# Substitutions in a minibinder for a phage head-tail connector protein

The target is the phage gp6-like head-tail connector protein.

Target sequence: MAQYVTLEELKQHLNVDFDTDDTYISGLIEPVQLVIESYLNAPLDTFVKDNKIDARIWHAVRILVANYYANREEVTFATPNIIPGHVMLLLQPLKRYT

Starting binder sequence: SESIPQKYQRLLQEALQRLKNMKEKYGEYLSQEEMRELLKLFAYTLKLLQAVEEDPDSEELQAQFEEKFDEFEKRFDEVLAEAEEKANQ

Predicted starting complex, target first:
Amino acid sequence: MAQYVTLEELKQHLNVDFDTDDTYISGLIEPVQLVIESYLNAPLDTFVKDNKIDARIWHAVRILVANYYANREEVTFATPNIIPGHVMLLLQPLKRYT
Amino acid sequence: SESIPQKYQRLLQEALQRLKNMKEKYGEYLSQEEMRELLKLFAYTLKLLQAVEEDPDSEELQAQFEEKFDEFEKRFDEVLAEAEEKANQ
């Protein structure tokens, strides 16, 4: 699976200027992309145009990684895993219904 | 030979590849809730890998990683088996 967001882009979005969380941040990219792919019900590469992923998917990855990063100290069974409502509204026009 | 943090990194990379393969083959039979559960367990295990990298000699952190990774593996196997059953109905 291609990574549509870089570690450096994520660190800038998260306002992180140190390296000690690099394993966690970079390790979240593909799992978060799988969650988005599951929601859209289509492979993410179907949303690439002119060698760029759809901007709504790019933003969704950054938002979801930020959510996991903000809650990194609260990783428990009860932690909610739903896609936030504004992320769902962003992605909904791309969603495939089968 | 491979260090403990390198071994754990390899285990998580292999687990991620298995998760990608299951999604590719059985994606229409996987619920959003099942995918969230697996990703939550993966993320927790990944946080433990980062902790082990910072303190590689901690037997307690190693045990925590192995316990959480085993939990991910058990849940993955259950989800895969259910998806295979749905695909055969």
């Amino acid at each position: 699976m291609a990574q549509y967001v870089t570690l450096e882009e994520l660190k800038q979005h998260l306002n992180v200027d140190f390296d000690t969380d690099d394993t966690y941040i970079s390790g979240l990219i593909e799992p978060v992309q799988l969650v988005i792919e599951s929601y859209l019900n289509a492979p993410l590469d179907t949303f690439v145009k002119d060698n760029k992923i759809d901007a709504r998917i790019w933003h969704a990855v950054r938002i979801l990684v930020a959510n996991y990063y903000a809650n990194r100290e609260e990783v428990t069974f009860a932690t909610p895993n739903i896609i936030p409502g504004h992320v769902m509204l962003l992605l909904q026009p791309l969603k495939r219904y089968t | 030979s491979e260090s403990i943090p390198q071994k754990y990194q390899r285990l998580l990379q292999e687990a991620l590849q298995r998760l990608k393969n299951m999604k590719e083959k059985y994606g229409e039979y996987l619920s959003q809730e099942e995918m969230r559960e697996l990703l939550k367990l993966f993320a927790y295990t990944l946080k433990l890998l980062q902790a082990v990298e910072e303190d590689p000699d901690s037997e307690e952190l190693q045990a925590q990683f192995e316990e959480k990774f085993d939990e991910f593996e058990k849940r993955f196997d259950e989800v895969l088996a259910e998806a295979e059953e749905k695909a055969n109905q």

Every structure and outcome described here is a model's prediction, not an experimental result.

## Helix 2 and the loop leading into it

Problem: Does Ala43Leu, in the middle of binder helix 2, compromise recognition of the target?

Solution: No, predicted recognition improves greatly. Alanine touches only target Tyr68, whereas leucine also reaches Pro31 and Phe77, probably filling a hydrophobic hollow. A few contacts elsewhere shift too. This variant becomes the reference, the best design so far, on which new substitutions are made and judged.

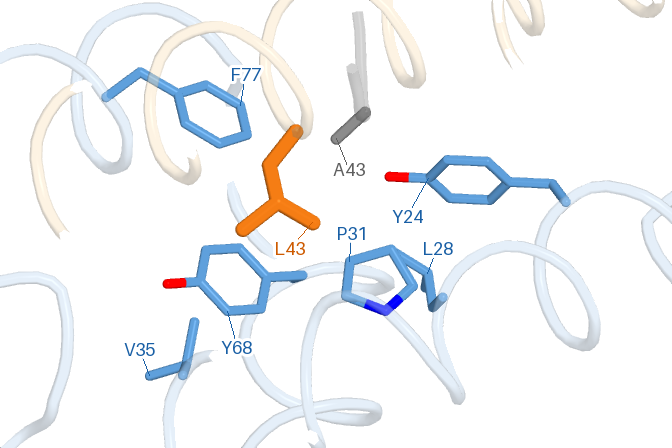
Ala43Leu near target Pro31, Tyr68 and Phe77, with the old side chain gray, the new one orange and target residues blue. Dashes in these pictures mark polar contacts in a single prediction; the text counts only contacts that most of the models share.

Problem: Does Leu30Ile, in the binder loop before helix 2, loosen the hold on the target?

Solution: No, the modelled hold is about the same. Neither side chain makes lasting contact with the target, which may be why the change in branching matters little. The reference keeps Leu30.

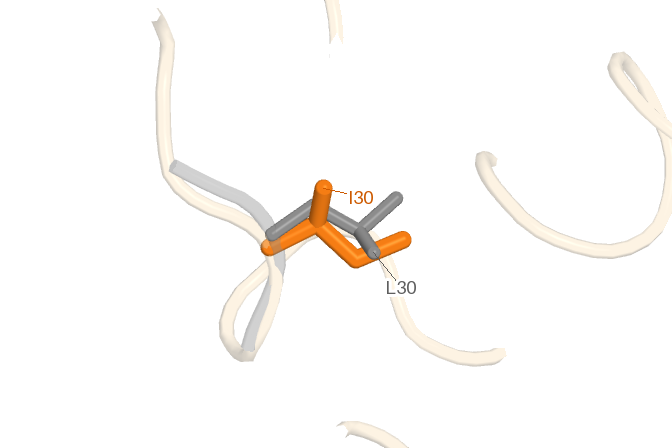
Leu30Ile, with no target residue near enough to be drawn.

Problem: Is complex formation favoured or disfavoured by Leu39Met in binder helix 2?

Solution: Strongly disfavoured, according to the prediction. Leucine rests against target Leu34 and Val35, while the methionine variant cannot be placed reliably on the target. Both residues are hydrophobic, so leucine's compact, branched shape may be what counts. Leu39 stays.

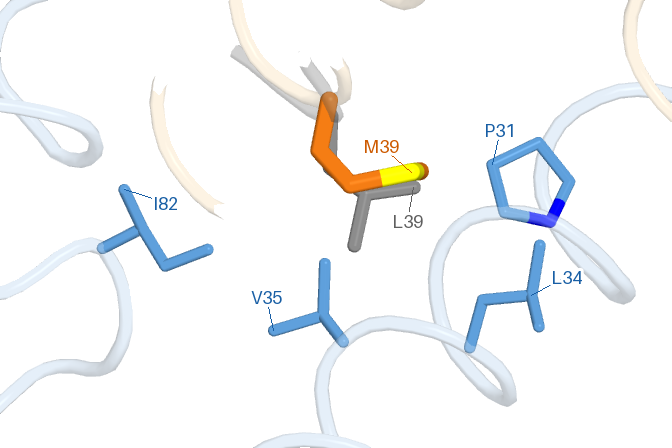
Leu39Met beside target Pro31, Leu34, Val35 and Ile82.

Problem: How would you describe the impact on binding of Met35Arg, early in binder helix 2?

Solution: Very negative, the model predicts. Methionine only grazes target Ser38, yet with arginine no dependable arrangement of the complex emerges. A long, charged side chain may be hard to accommodate here, but the contacts do not explain so large an effect. Met35 stays.

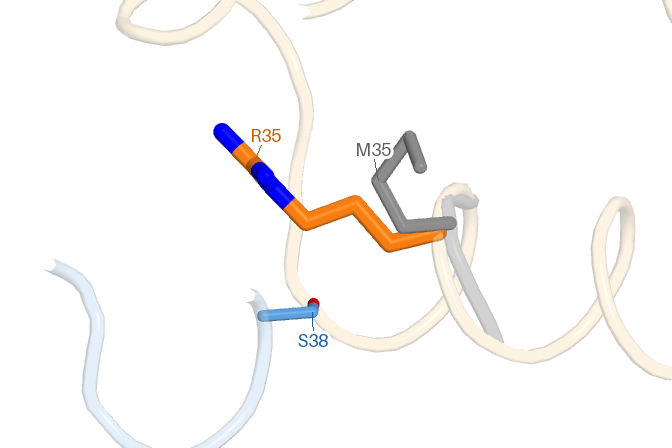
Met35Arg, laid onto the earlier design's pose, beside target Ser38.

## Toward either end of helix 2

Problem: Does Gln50Asn, late in binder helix 2, compromise recognition of the target?

Solution: No, predicted recognition is essentially unaffected. The shorter amide still lies against target Tyr24 but loses the hydrogen bond to Asp21, suggesting that this bond is dispensable. The reference keeps Gln50.

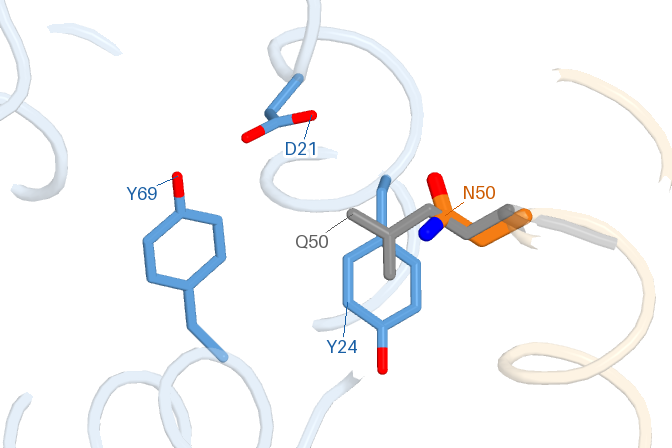
Gln50Asn with target Asp21, Tyr24 and Tyr69.

Problem: Does Arg36Met, early in helix 2, reduce how well the binder holds onto the target?

Solution: No, the predicted hold becomes firmer. Arginine touches target Ile82 and hydrogen-bonds to the Pro80 backbone. Methionine gives up that bond but keeps Ile82 and adds target Val35, Ser38 and Tyr39. An uncharged, flexible side chain seems better suited to this largely hydrophobic patch. Met36 joins Leu43 in the new reference.

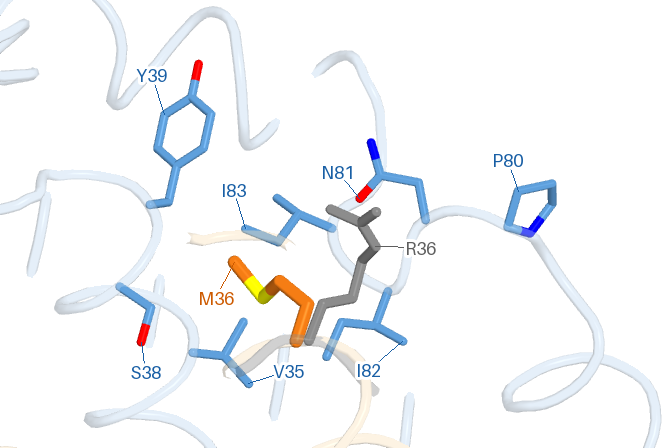
Arg36Met among target Val35, Ser38, Tyr39, Pro80 and Ile82.

Problem: Is complex formation favoured or disfavoured by Gln50Ile in the binder?

Solution: Disfavoured in the model. In the current reference, glutamine's only steady partner is target Tyr24, which isoleucine also meets. Elsewhere, binder Lys47 gains a hydrogen bond to the target Glu74 backbone, and binder Glu54 trades one like-charged target neighbour, Asp21, for another, Glu73. These contacts give no clear cause, although the tolerance of asparagine suggests a preference for polar residues. Gln50 stays.

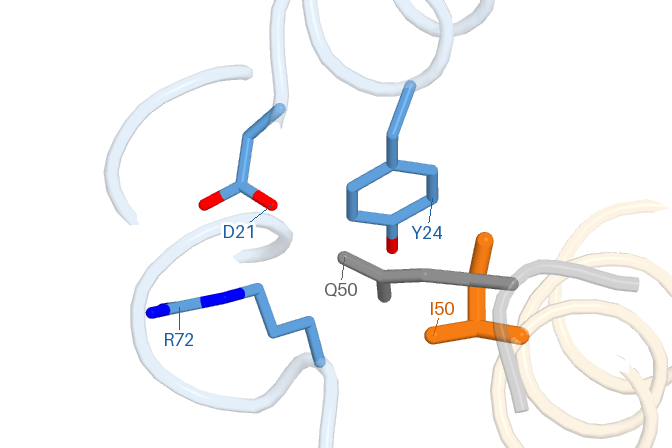
Gln50Ile with target Asp21, Tyr24 and Arg72.

## The aromatic side chains of helix 2

Problem: What impact does Phe42Tyr in the binder have on binding?

Solution: The predicted impact is negligible. Either ring lies against target Pro31, a common pairing between aromatic residues and proline, and the added hydroxyl finds no target partner. The reference keeps Phe42.

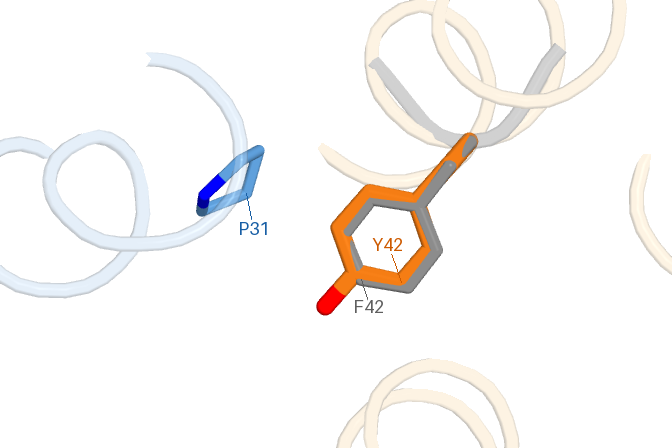
Phe42Tyr beside target Pro31.

Problem: Does Tyr44Leu in the binder compromise recognition of the target?

Solution: No, computed recognition stays about level. Tyrosine contacts target Glu73 and Phe77 and hydrogen-bonds to the glutamate, while leucine retains only Phe77. Binder Lys40 also loses its hydrogen bond to the target Thr79 backbone, so neither bond appears essential. The reference is unchanged.

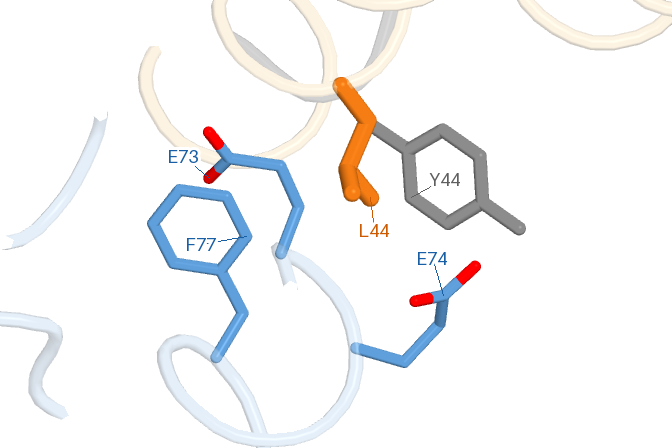
Tyr44Leu with target Glu73, Glu74 and Phe77.

Problem: Does Tyr44Glu weaken the binder's hold on the target?

Solution: No, the hold is expected to be much the same. Glutamate only brushes target Phe77, and the same hydrogen bonds disappear as with leucine. Since aromatic, aliphatic and acidic residues fare alike, position 44 probably contributes little. Tyr44 remains.

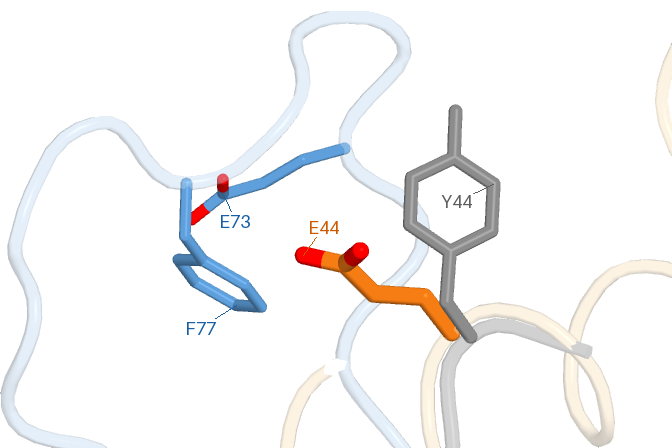
Tyr44Glu with target Glu73 and Phe77.

## Where helices 1 and 2 meet the target

Problem: Is complex formation favoured or disfavoured by Leu16Val in binder helix 1?

Solution: Neither, by prediction. Leucine sits against target Pro31, whereas the smaller valine only skims Glu30, Pro31 and Leu34. Binder Leu39 and Lys47 gain contacts while Met36 loses target Ile82, so small adjustments may balance out. The reference keeps Leu16.

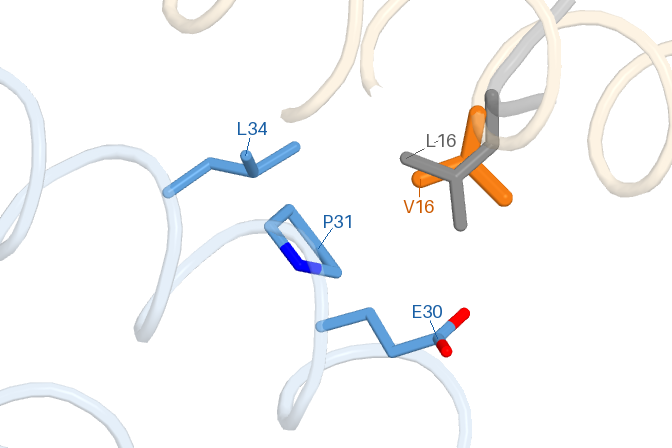
Leu16Val near target Glu30, Pro31 and Leu34.

Problem: How would you describe the impact on binding of Leu46Val in binder helix 2?

Solution: Negative, as modelled. Leucine spans target Tyr24 and Leu28, but valine reaches only Tyr24. The shorter side chain probably leaves part of this hydrophobic surface uncovered. Leu46 stays.

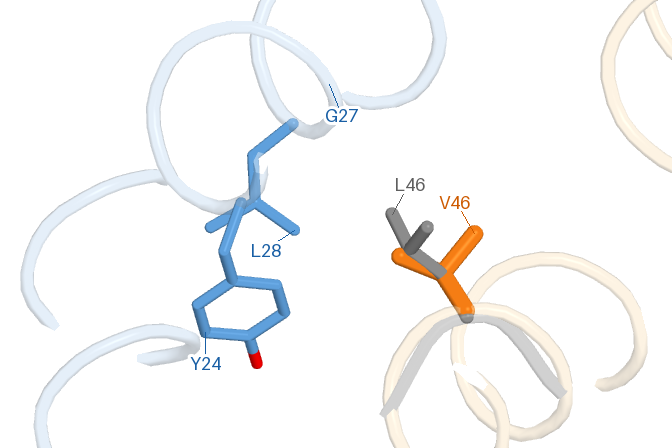
Leu46Val with target Tyr24, Gly27 and Leu28.

Problem: Does Lys23Ala, in binder helix 1, compromise recognition of the target?

Solution: Yes, predicted recognition is severely compromised. Lysine lies along target Glu37 and Ser38 and forms a salt bridge with the glutamate. Alanine has neither the reach nor the charge and makes no lasting target contact. New contacts from binder Lys20 and Lys47 apparently cannot compensate. Lys23 stays.

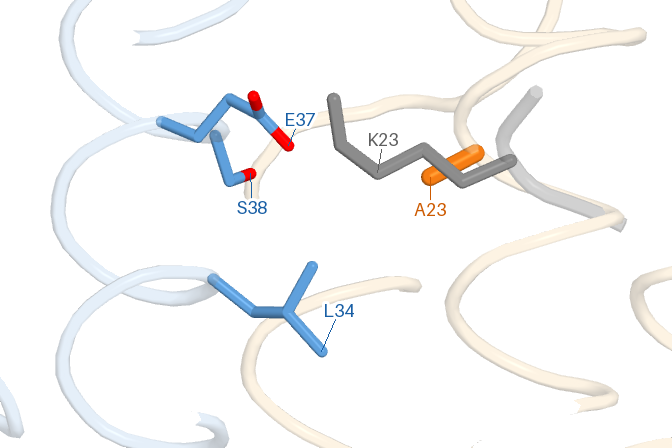
Lys23Ala near target Leu34, Glu37 and Ser38.

## Around the central turns of helix 2

Problem: Does Leu48Tyr reduce how well the binder holds onto the target?

Solution: No, the computed hold hardly changes. Leucine makes only glancing contact with target Glu73, and tyrosine finds no regular partner. The position seems to lie at the rim of the interface, where extra bulk is tolerated. The reference keeps Leu48.

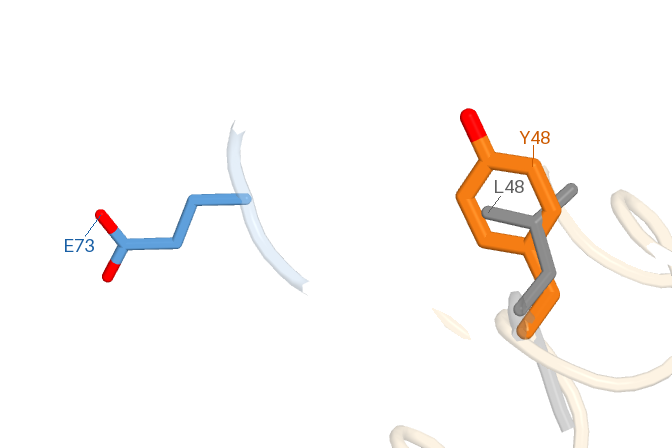
Leu48Tyr near target Glu73.

Problem: Is complex formation favoured or disfavoured by Phe42Met in the binder?

Solution: Neither; predicted formation is about the same. Methionine touches target Pro31 more lightly than phenylalanine does, and binder Leu46 picks up target Gly27. An aromatic ring therefore appears optional here. Phe42 remains.

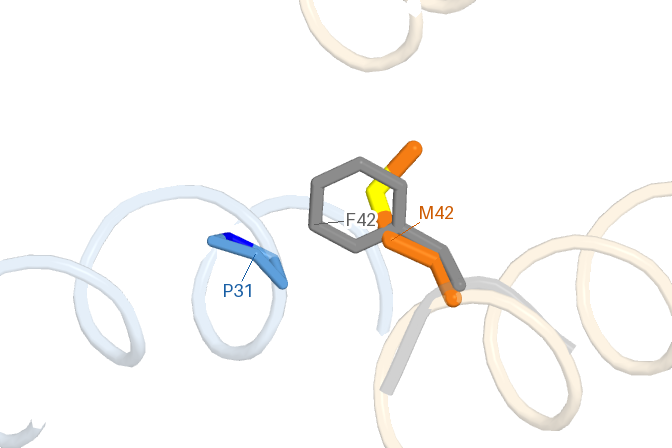
Phe42Met beside target Pro31.

Problem: What impact does Leu43Trp in the binder have on binding?

Solution: The predicted impact is strongly negative. Leucine fits among target Pro31, Tyr68 and Phe77, whereas the tryptophan variant yields no trustworthy model of the complex. With alanine also far behind leucine, the likely explanation is a hollow of limited size that alanine underfills and tryptophan overfills. Leu43 stays.

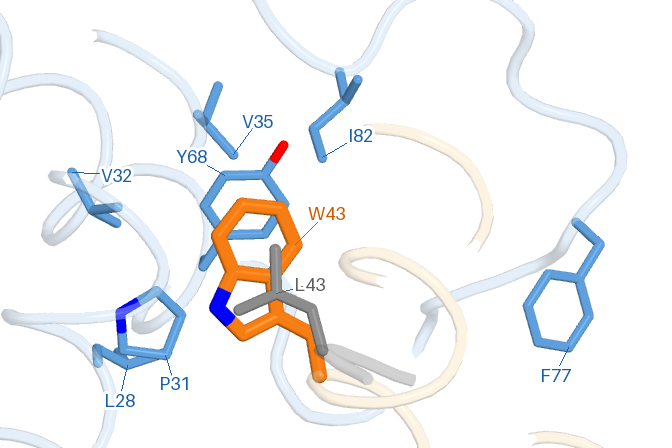
Leu43Trp among target Leu28, Pro31, Val35, Tyr68, Phe77 and Ile82.

Problem: Does Lys40Gly in the binder compromise recognition of the target?

Solution: No, predicted recognition improves. Lysine touches target Ile82 and hydrogen-bonds to the Thr79 backbone, while glycine just grazes Phe77 and Ile82. Elsewhere, binder Leu43 now reaches target Ile82, and Lys68 in binder helix 3 forms a salt bridge with target Glu74. Glycine usually costs a helix some stability, but removing the side chain may let the surfaces settle together better. Gly40 is carried into the new reference.

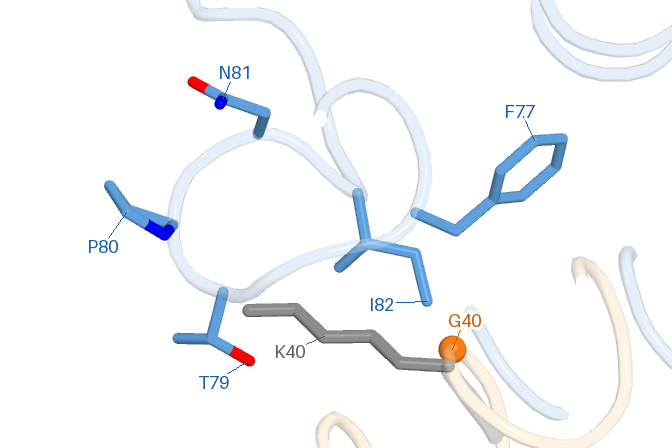
Lys40Gly beside target Phe77, Thr79, Pro80, Asn81 and Ile82.

Problem: Does Lys47Gln loosen the binder's hold on the target?

Solution: Yes, the modelled hold is greatly reduced. Lysine lies against target Tyr24 and Arg72 and hydrogen-bonds to the backbones of Tyr68, Tyr69 and Asn71. Glutamine touches target Tyr24 and Phe77 but keeps only the bond to Tyr68. Binder Leu43 and Tyr44 also lose some packing, and binder Lys68 loses its salt bridge. A neutral amide is probably a poor replacement for a charged amino group among backbone carbonyls. Lys47 stays.

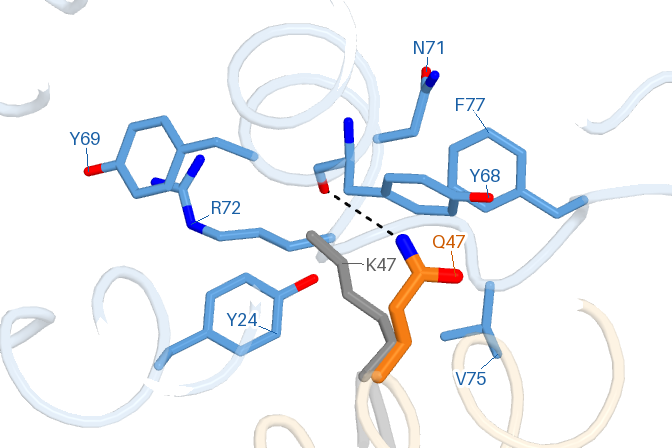
Lys47Gln with target Tyr24, Tyr68, Tyr69, Asn71, Arg72 and Phe77.

## The interface as a whole

The best variant overall is Arg36Met/Lys40Gly/Ala43Leu. It is predicted to bind far better than the starting design, and its interface is modelled with confidence.

Final binder sequence: SESIPQKYQRLLQEALQRLKNMKEKYGEYLSQEEMMELLGLFLYTLKLLQAVEEDPDSEELQAQFEEKFDEFEKRFDEVLAEAEEKANQ

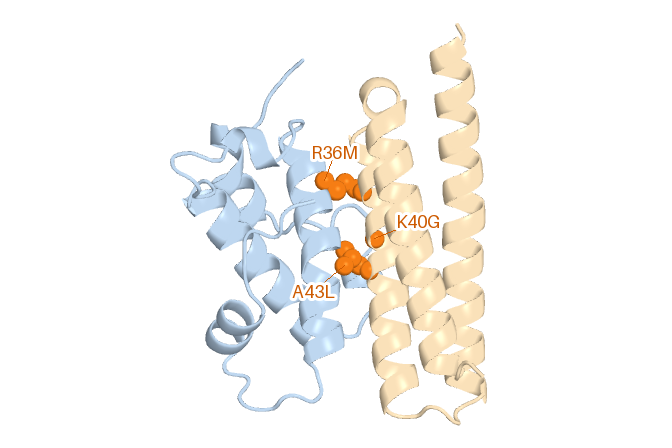
The whole final complex, with the target pale blue, the binder pale orange and the side chains that differ from the start as orange spheres.

The predictions favour a closely fitted hydrophobic face on binder helix 2. Leu43 sits among target Pro31, Tyr68, Phe77 and Ile82. Binder Leu39 covers target Leu34 and Val35, binder Leu46 spans target Tyr24 and Leu28, and binder Met36 occupies the patch around target Val35, Tyr39 and Ile82.

They also favour lysine at binder position 23, paired with target Glu37, and at position 47, bonded to the target backbone. Glycine is preferred to lysine at binder position 40, and a polar amide to isoleucine at 50. Binder positions 16, 30, 42, 44 and 48 tolerate the substitutions tried.

On these predictions, the binder changes to avoid are alanine or tryptophan at 43, methionine at 39, valine at 46, arginine at 35 or 36, isoleucine at 50, and the loss of Lys23 or Lys47.